# Side-chain swaps in a minibinder for an NlpC/P60 protein

The target is an NlpC/P60 family protein from an unclassified Mesorhizobium.

Target sequence: MTQAQGDLRWTQAFIGLPFADKGRDWTGCDCWGFVRLVHAEHAGNALPSYAGLYPSSAEQREVAAIVAREAQSPLWLKVDAPQPLDILWFRRGRLDAHCGLFLRPGLMMHMVEEDCSKIERYDDGSSWAGKLTGIYRWRGA

Starting binder sequence: QTIEEIARKFFFFMFKHYKEEFEKLLKKLGITPSEFFEKLLEVMEEKGLNSLEEVIEFFKKLQ

The two are predicted to dock like this:
């Protein structure tokens, strides 16, 4: 079954958004800030900030841990098969975490640290292969 | 340059330099930034706008 290209037309405004450490708006975002912006602007979801008051890399690990813990709560559901806008969490090295938004099988939209937001593959053959640690769906408050 | 690349340059330029003004405009129009972007692409194709300067000039004429 072929999904229409128009189903991803909405993503065009979210491509090329500049990276900004701790950024969370249209002028620039970090990894989690971008996920929050897309959910807010495209789907009307107000995802929790989970902001630590400290370095952004520590914040990403803390957010990943909180989301994983809260998958047994009313806010998040851990899933095996992703759907559009589900959050993909990746291990990047021993102590780092990264997140992206599922679009289609093997395809995500995410913020590239110190660059800009992009649509990239995360499946076999990509630099993300084997790094996915979990998939989480927002259920709302 | 594609029309999408030109549109993105204009779109992010507005947020970078005219953030408050642009956000107020979007609220008055009752549209999301994504909806504005799609309309921008449509207008660019309809009017044959193929450069950032032409896009800026078009929006100046709407004042």
């Amino acid at each position: 079954m072929t999904q229409a290209q128009g189903d991803l037309r909405w993503t065009q405004a979210f491509i090329g958004l500049p990276f900004a450490d701790k950024g969370r708006d249209w002028t620039g975002c970090d990894c989690w800030g971008f996920v929050r912006l897309v959910h807010a602007e495209h789907a009307g979801n107000a995802l929790p900030s989970y902001a630590g008051l400290y370095p952004s890399s520590a914040e990403q690990r803390e957010v990943a841990a909180i989301v994983a813990r809260e998958a047994q709560s009313p806010l998040w559901l851990k899933v095996d098969a992703p759907q559009p806008l589900d959050i993909l969490w990746f291990r990047r090295g021993r102590l780092d975490a990264h997140c992206g938004l599922f679009l289609r099988p093997g395809l995500m939209m995410h913020m590239v640290e110190e660059d800009c937001s992009k649509i990239e593959r995360y499946d076999d053959g990509s630099s993300w292969a084997g790094k996915l640690t979990g998939i989480y769906r927002w259920r709302g408050a | 340059q594609t029309i999408e690349e030109i549109a993105r340059k204009f779109f992010f330029f507005m947020f970078k330099h005219y953030k408050e003004e642009f956000e107020k405009l979007l609220k008055k129009l009752g549209i999301t930034p994504s909806e504005f972007f799609e309309k921008l692409l449509e207008v660019m194709e309809e009017k044959g706008l193929n450069s950032l300067e032409e896009v800026i000039e078009f929006f100046k004429k709407l004042q």

All structures and binding outcomes described here are computed predictions, with no experimental measurements behind them.

## 1. P33T

The swap P33T, in the binder's third helix, is predicted to be severely damaging. In the starting binder, which serves as the baseline, Pro33 rests against target Trp26 and Glu41. With threonine there, the binder cannot be placed reliably. Exchanging a compact ring for a branched, partly polar side chain may spoil a fit that this particular sequence depends on.

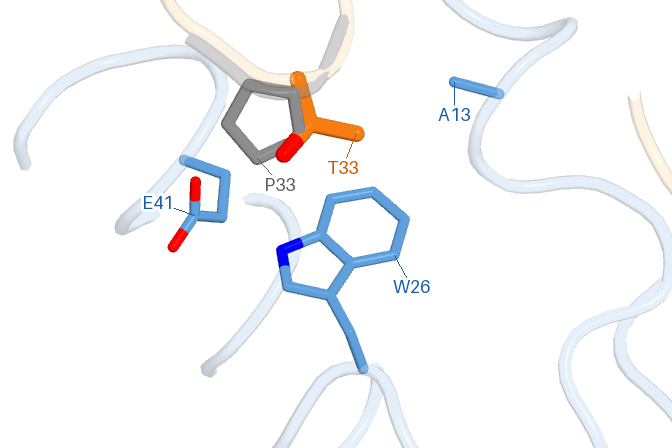
P33T overlaid on the baseline pose, with the old side chain in gray, the new one in orange, and target Ala13, Trp26 and Glu41 in blue. Each close-up shows one of several predicted models, with close polar atoms joined by dashes; a bond that most other predictions lack is treated as absent in the text.

## 2. F11L and F12Q

With F11L and F12Q in the first helix, computed binding goes down sharply. Binder Phe11 lies against target Trp26, while binder Phe12 covers the target loop residues Gly16, Leu17 and Trp26. The design gives up both aromatic rings and has no dependable binding mode. Lost nonpolar surface is a plausible cause, though this comparison cannot divide the blame.

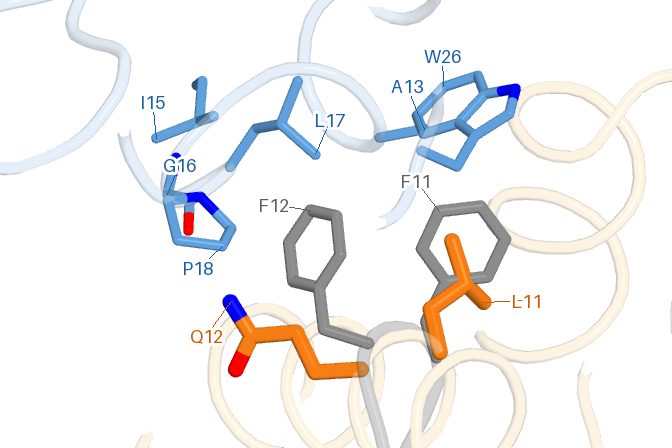
F11L and F12Q on the baseline pose, near target Ala13, Ile15 through Pro18, and Trp26.

## 3. E4D and R8G

The pair E4D and R8G is computed to be strongly unfavorable. In the first helix, binder Glu4 only grazes target Gln12, whereas Arg8 hydrogen-bonds to it and leans on target Ile15. Glycine removes that side chain and tends to destabilize helices, so R8G is the likelier cause. No trustworthy complex emerges, and a contribution from E4D remains possible.

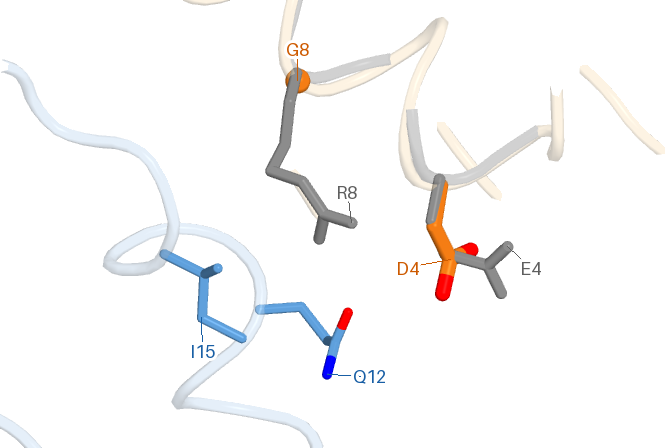
E4D and R8G superimposed on the baseline pose, with target Gln12 and Ile15.

## 4. F11L

When F11L is made alone, predicted affinity decreases steeply. The contact between binder Phe11 and target Trp26 gives way to an uncertain arrangement of the two proteins, so this swap is enough to do harm without F12Q. Leucine is still hydrophobic, which suggests that the position needs something more, perhaps reach or a flat face to set against the indole ring.

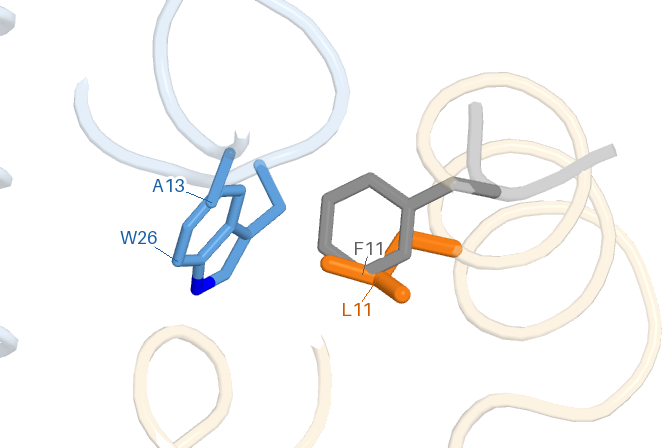
F11L beside target Ala13 and Trp26.

## 5. E4P and F11R

Combining E4P with F11R is predicted to be advantageous, and this design becomes the baseline. Binder Arg11 keeps the contact with target Trp26 and adds a hydrogen bond to the backbone of target Ala13. Pro4, like the glutamate before it, only brushes target Gln12. Binder Phe12 shifts from target Gly16, Leu17 and Trp26 to Pro18 and Thr27, and binder Thr32 gains a hydrogen bond to target Glu41.

Arginine plausibly suits this spot because its flat guanidinium group can both lie against a ring and donate hydrogen bonds. Neither swap is tried alone, however, so the gain belongs to the pair.

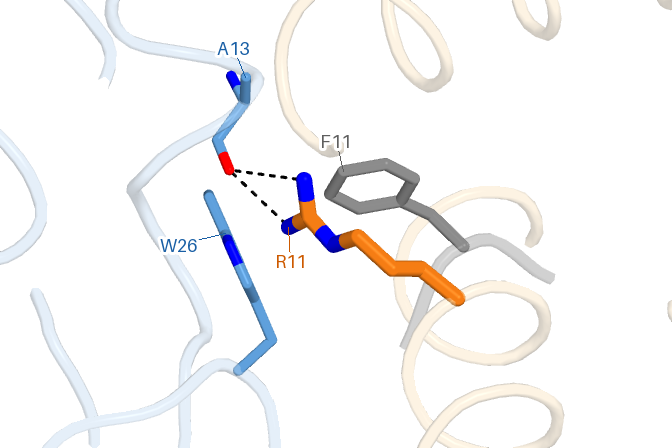
F11R with target Ala13 and Trp26.

## 6. R11K and F15Y

Computed binding falls far below the new baseline with R11K and F15Y. Binder Arg11 and Phe15 both touch target Trp26 in the baseline, but their replacements cannot be located with confidence. Lysine keeps the charge without arginine's planar set of hydrogen-bond donors, and tyrosine brings a hydroxyl to a largely nonpolar contact. Either change could be responsible.

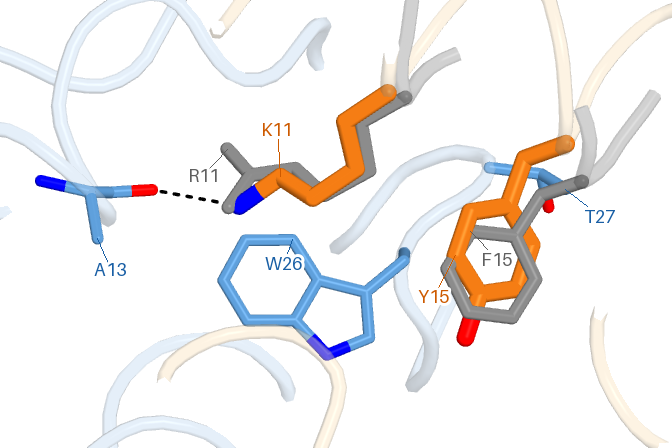
R11K and F15Y near target Ala13, Trp26 and Thr27.

## 7. R11W and F37K

Together, R11W and F37K are predicted to be highly damaging. Tryptophan is unlikely to reproduce the bond from binder Arg11 to the target Ala13 backbone. In the third helix, lysine puts a flexible, charged chain where the ring of binder Phe37 meets target Gln12 and Ala13. The design has no well-defined pose, and the two effects cannot be separated.

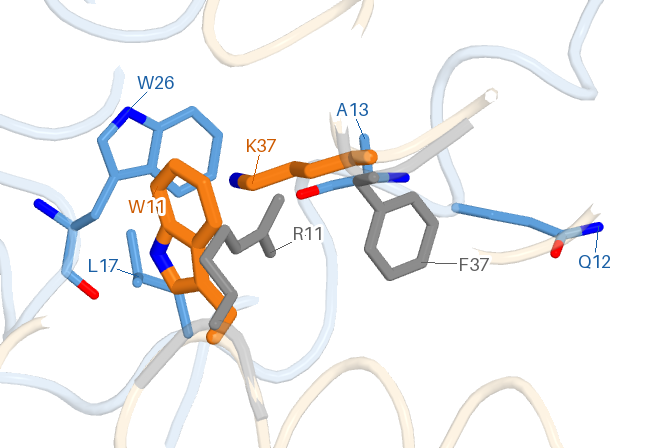
R11W and F37K laid over the baseline pose, with target Gln12, Ala13, Leu17 and Trp26.

## 8. R11Y and F15M

The design carrying R11Y and F15M is computed to be very unfavorable. Both swaps alter binder residues that contact target Trp26, and the modelled complex becomes unreliable. Tyrosine restores a ring at position 11 but lacks arginine's charge and bonding geometry, while methionine removes the ring at position 15. The patch seems selective about shape, although either swap might account for the loss.

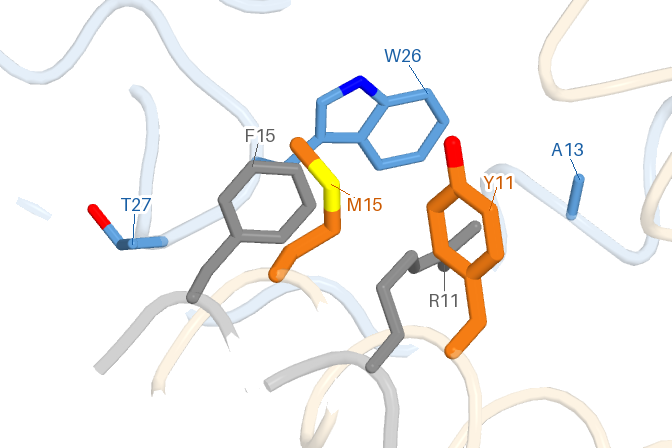
R11Y and F15M alongside target Ala13, Trp26 and Thr27.

## 9. R8Q

With the single swap R8Q, predicted affinity decreases greatly. In this baseline, binder Arg8 hydrogen-bonds to the backbone of target Gln12 and Ile15 and also lies along Ile15. Glutamine can donate hydrogen bonds too, but it yields no credible placement. Arginine's length, its positive charge or both appear to matter.

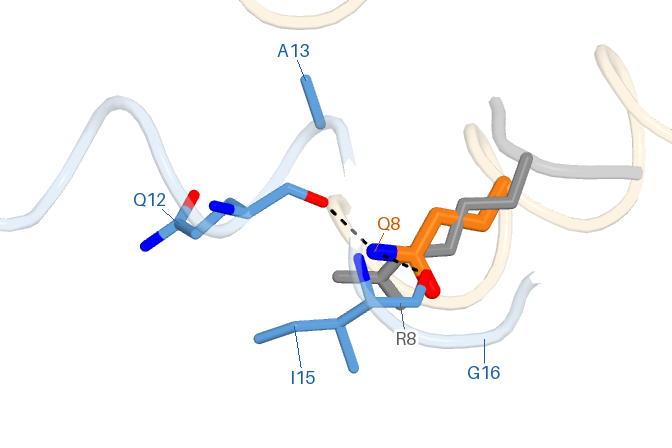
R8Q next to target Gln12, Ala13, Ile15 and Gly16.

## 10. L41A

The third-helix swap L41A is computed to be strongly favorable, and it joins E4P and F11R in the baseline. Neither leucine nor alanine at binder position 41 makes lasting contact with the target, so the visible changes lie elsewhere. Binder Arg11 gains hydrogen bonds to the backbone of target Ile15 and Gly16 and now touches Leu17. Binder Arg8 loses its backbone bonds to target Gln12 and Ile15, along with its packing against Ile15.

The smaller side chain may let the helices settle differently, bringing Arg11 closer to the target loop. That mechanism is an inference, but the gain does trace to a residue outside the direct contacts.

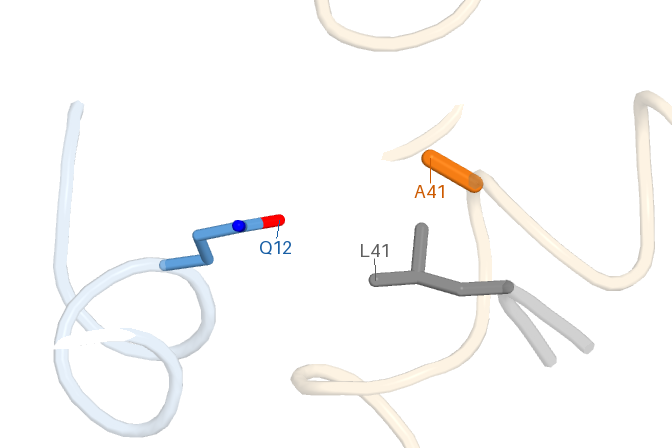
L41A shown with target Gln12.

## 11. I3L and F15A

After I3L and F15A, computed binding goes down by a wide margin. Binder Ile3 has no persistent contact with the target, whereas Phe15 sits against target Trp26. Alanine's methyl group can hardly fill the space of a phenyl ring, making F15A the natural suspect. The design gives no reliable structure, and the pairing leaves the question open.

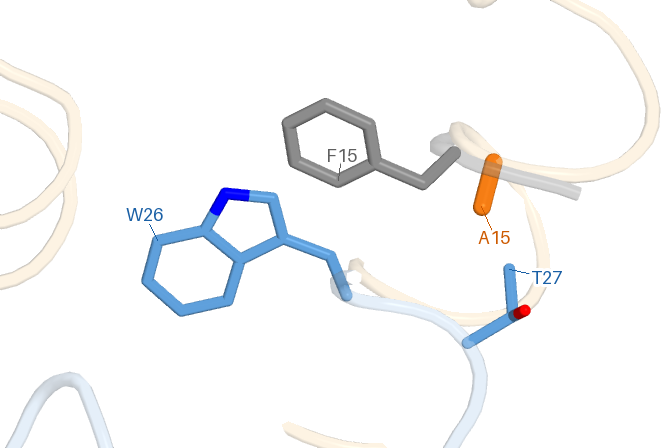
F15A placed on the baseline pose, with target Trp26 and Thr27.

## 12. P33T and E42D

The combination of P33T and E42D is predicted to be tolerated, with essentially no change, so the baseline stays. Binder Thr33 keeps proline's contact with target Trp26 but loses the one with target Glu41. Binder Asp42 forms a salt bridge with target Arg9, which Glu42 only skims. Elsewhere, binder Arg8 returns to target Ile15, while binder Ser34 and Phe37 part from Trp26.

P33T is severely damaging in design 1, so its predicted cost evidently depends on context. The swaps adopted since then may cushion it, or the salt bridge may offset it.

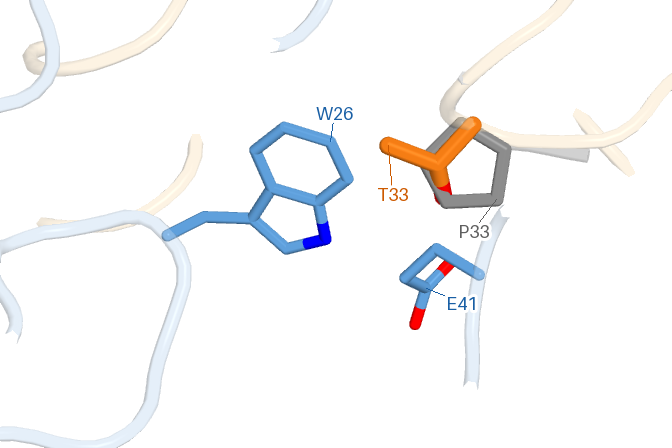
P33T near target Trp26 and Glu41.

## 13. I3L and E42D

When E42D is paired with I3L instead, predicted affinity increases, and both swaps enter the baseline. Binder Asp42 again forms the salt bridge with target Arg9, while Leu3, like Ile3, has no stable partner on the target. Binder Phe37 loses its contact with target Trp26.

Aspartate has glutamate's charge on a shorter, less flexible chain, which may hold the carboxylate in a better place. This is the most visible explanation, though I3L may contribute indirectly.

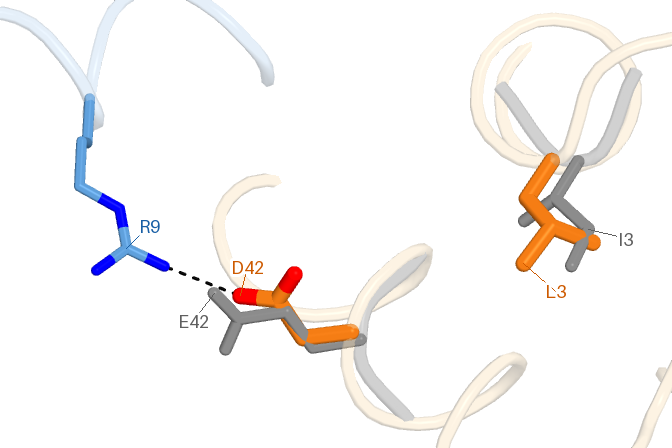
E42D and I3L, with target Arg9.

## 14. F15A

On its own, F15A is predicted to be severely damaging. Without the ring of binder Phe15 against target Trp26, no convincing complex is found, even with Asp42 available to pair with target Arg9. This supports the suspicion raised by design 11 and suggests that a large side chain here is central to the interface.

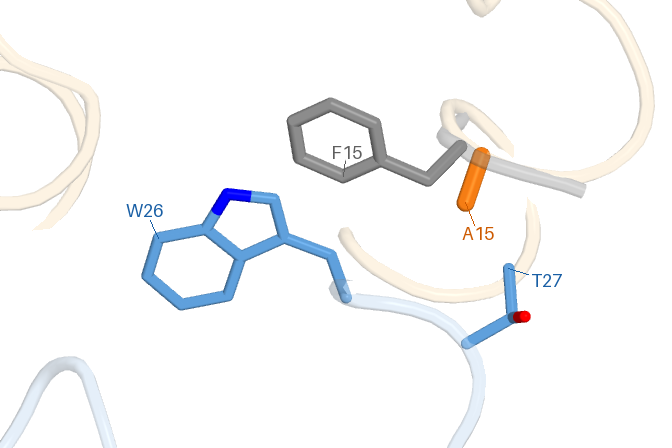
F15A overlaid on the baseline pose beside target Trp26 and Thr27.

## 15. R8E and D42N

The swaps R8E and D42N are computed to be deeply unfavorable. In the current baseline, binder Arg8 rests on target Ile15 and binder Asp42 pairs with target Arg9. Glutamate reverses the first charge and asparagine neutralizes the second, leaving the binder's position unresolved. Both changes could plausibly do harm, and their shares are unknown.

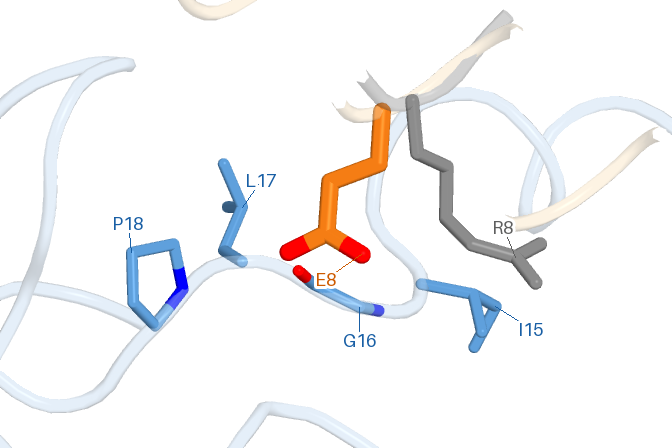
R8E on the baseline pose, with target Ile15, Gly16, Leu17 and Pro18.

## 16. R8Y and S34I

With R8Y and S34I, predicted affinity decreases drastically, and the baseline is retained. Binder Ser34 nestles against target Phe14 and hydrogen-bonds to the backbone of target Glu41. Isoleucine has no hydroxyl and may crowd that site, while tyrosine replaces the flexible binder Arg8 beside target Ile15 with a rigid, neutral ring. The resulting complex is too uncertain to show which matters more.

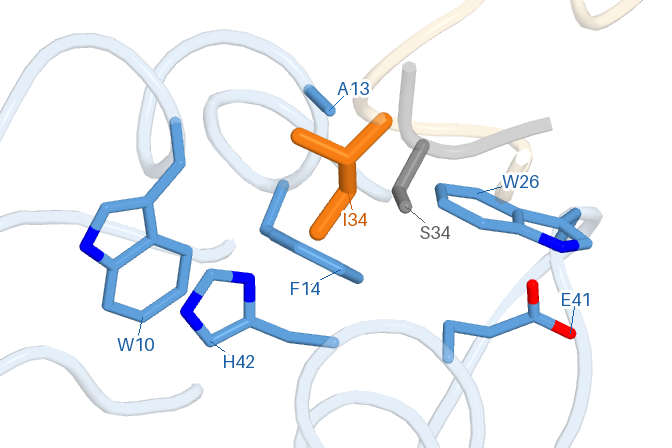
S34I superimposed on the baseline pose among target Trp10, Ala13, Phe14, Trp26, Glu41 and His42.

## What the target asks of a binder

Design 13 is the best overall. It carries I3L, E4P, F11R, L41A and E42D, its interface is modelled with confidence, and its predicted binding is far better than that of the starting binder.

Final binder sequence: QTLPEIARKFRFFMFKHYKEEFEKLLKKLGITPSEFFEKLADVMEEKGLNSLEEVIEFFKKLQ

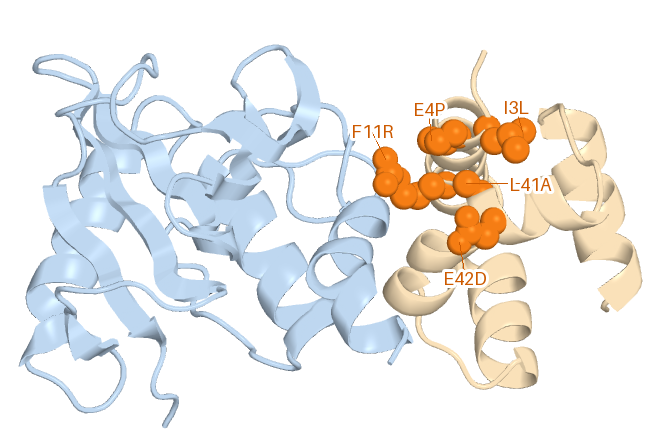
The whole final complex, with the target in pale blue, the binder in pale orange and the side chains that differ from the start as orange spheres.

The predictions favor a binder that surrounds target Trp26 and hydrogen-bonds to the nearby backbone. On the binder's first helix, that means phenylalanine at position 15 against the indole, and arginine at position 11, which touches target Trp26 and Leu17 while bonding to the backbone of Ala13, Ile15 and Gly16. Arginine is also preferred at position 8, beside target Ile15. Binder Phe12 covers target Pro18 and Thr27, although its role is never isolated.

On the third helix, the favored binder sets Pro33 against target Trp26, a small polar Ser34 by target Phe14 and Glu41, and Phe37 over target Ala13. Binder Glu38 lies along target Arg9 and Trp10, and Asp42 supplies the salt bridge to Arg9. Support for positions 34, 37 and 42 comes only from paired swaps, and position 38 is untested. Alanine is strongly preferred to leucine at binder position 41, despite making no steady contact.

The predictions argue against shrinking Phe15 to alanine, replacing Arg8 or putting leucine at position 11, and they make threonine at position 33 a risk that depends on the surrounding sequence. Keeping a side chain's general character is no guarantee here: the computed preferences appear to follow its reach, shape and hydrogen-bonding geometry.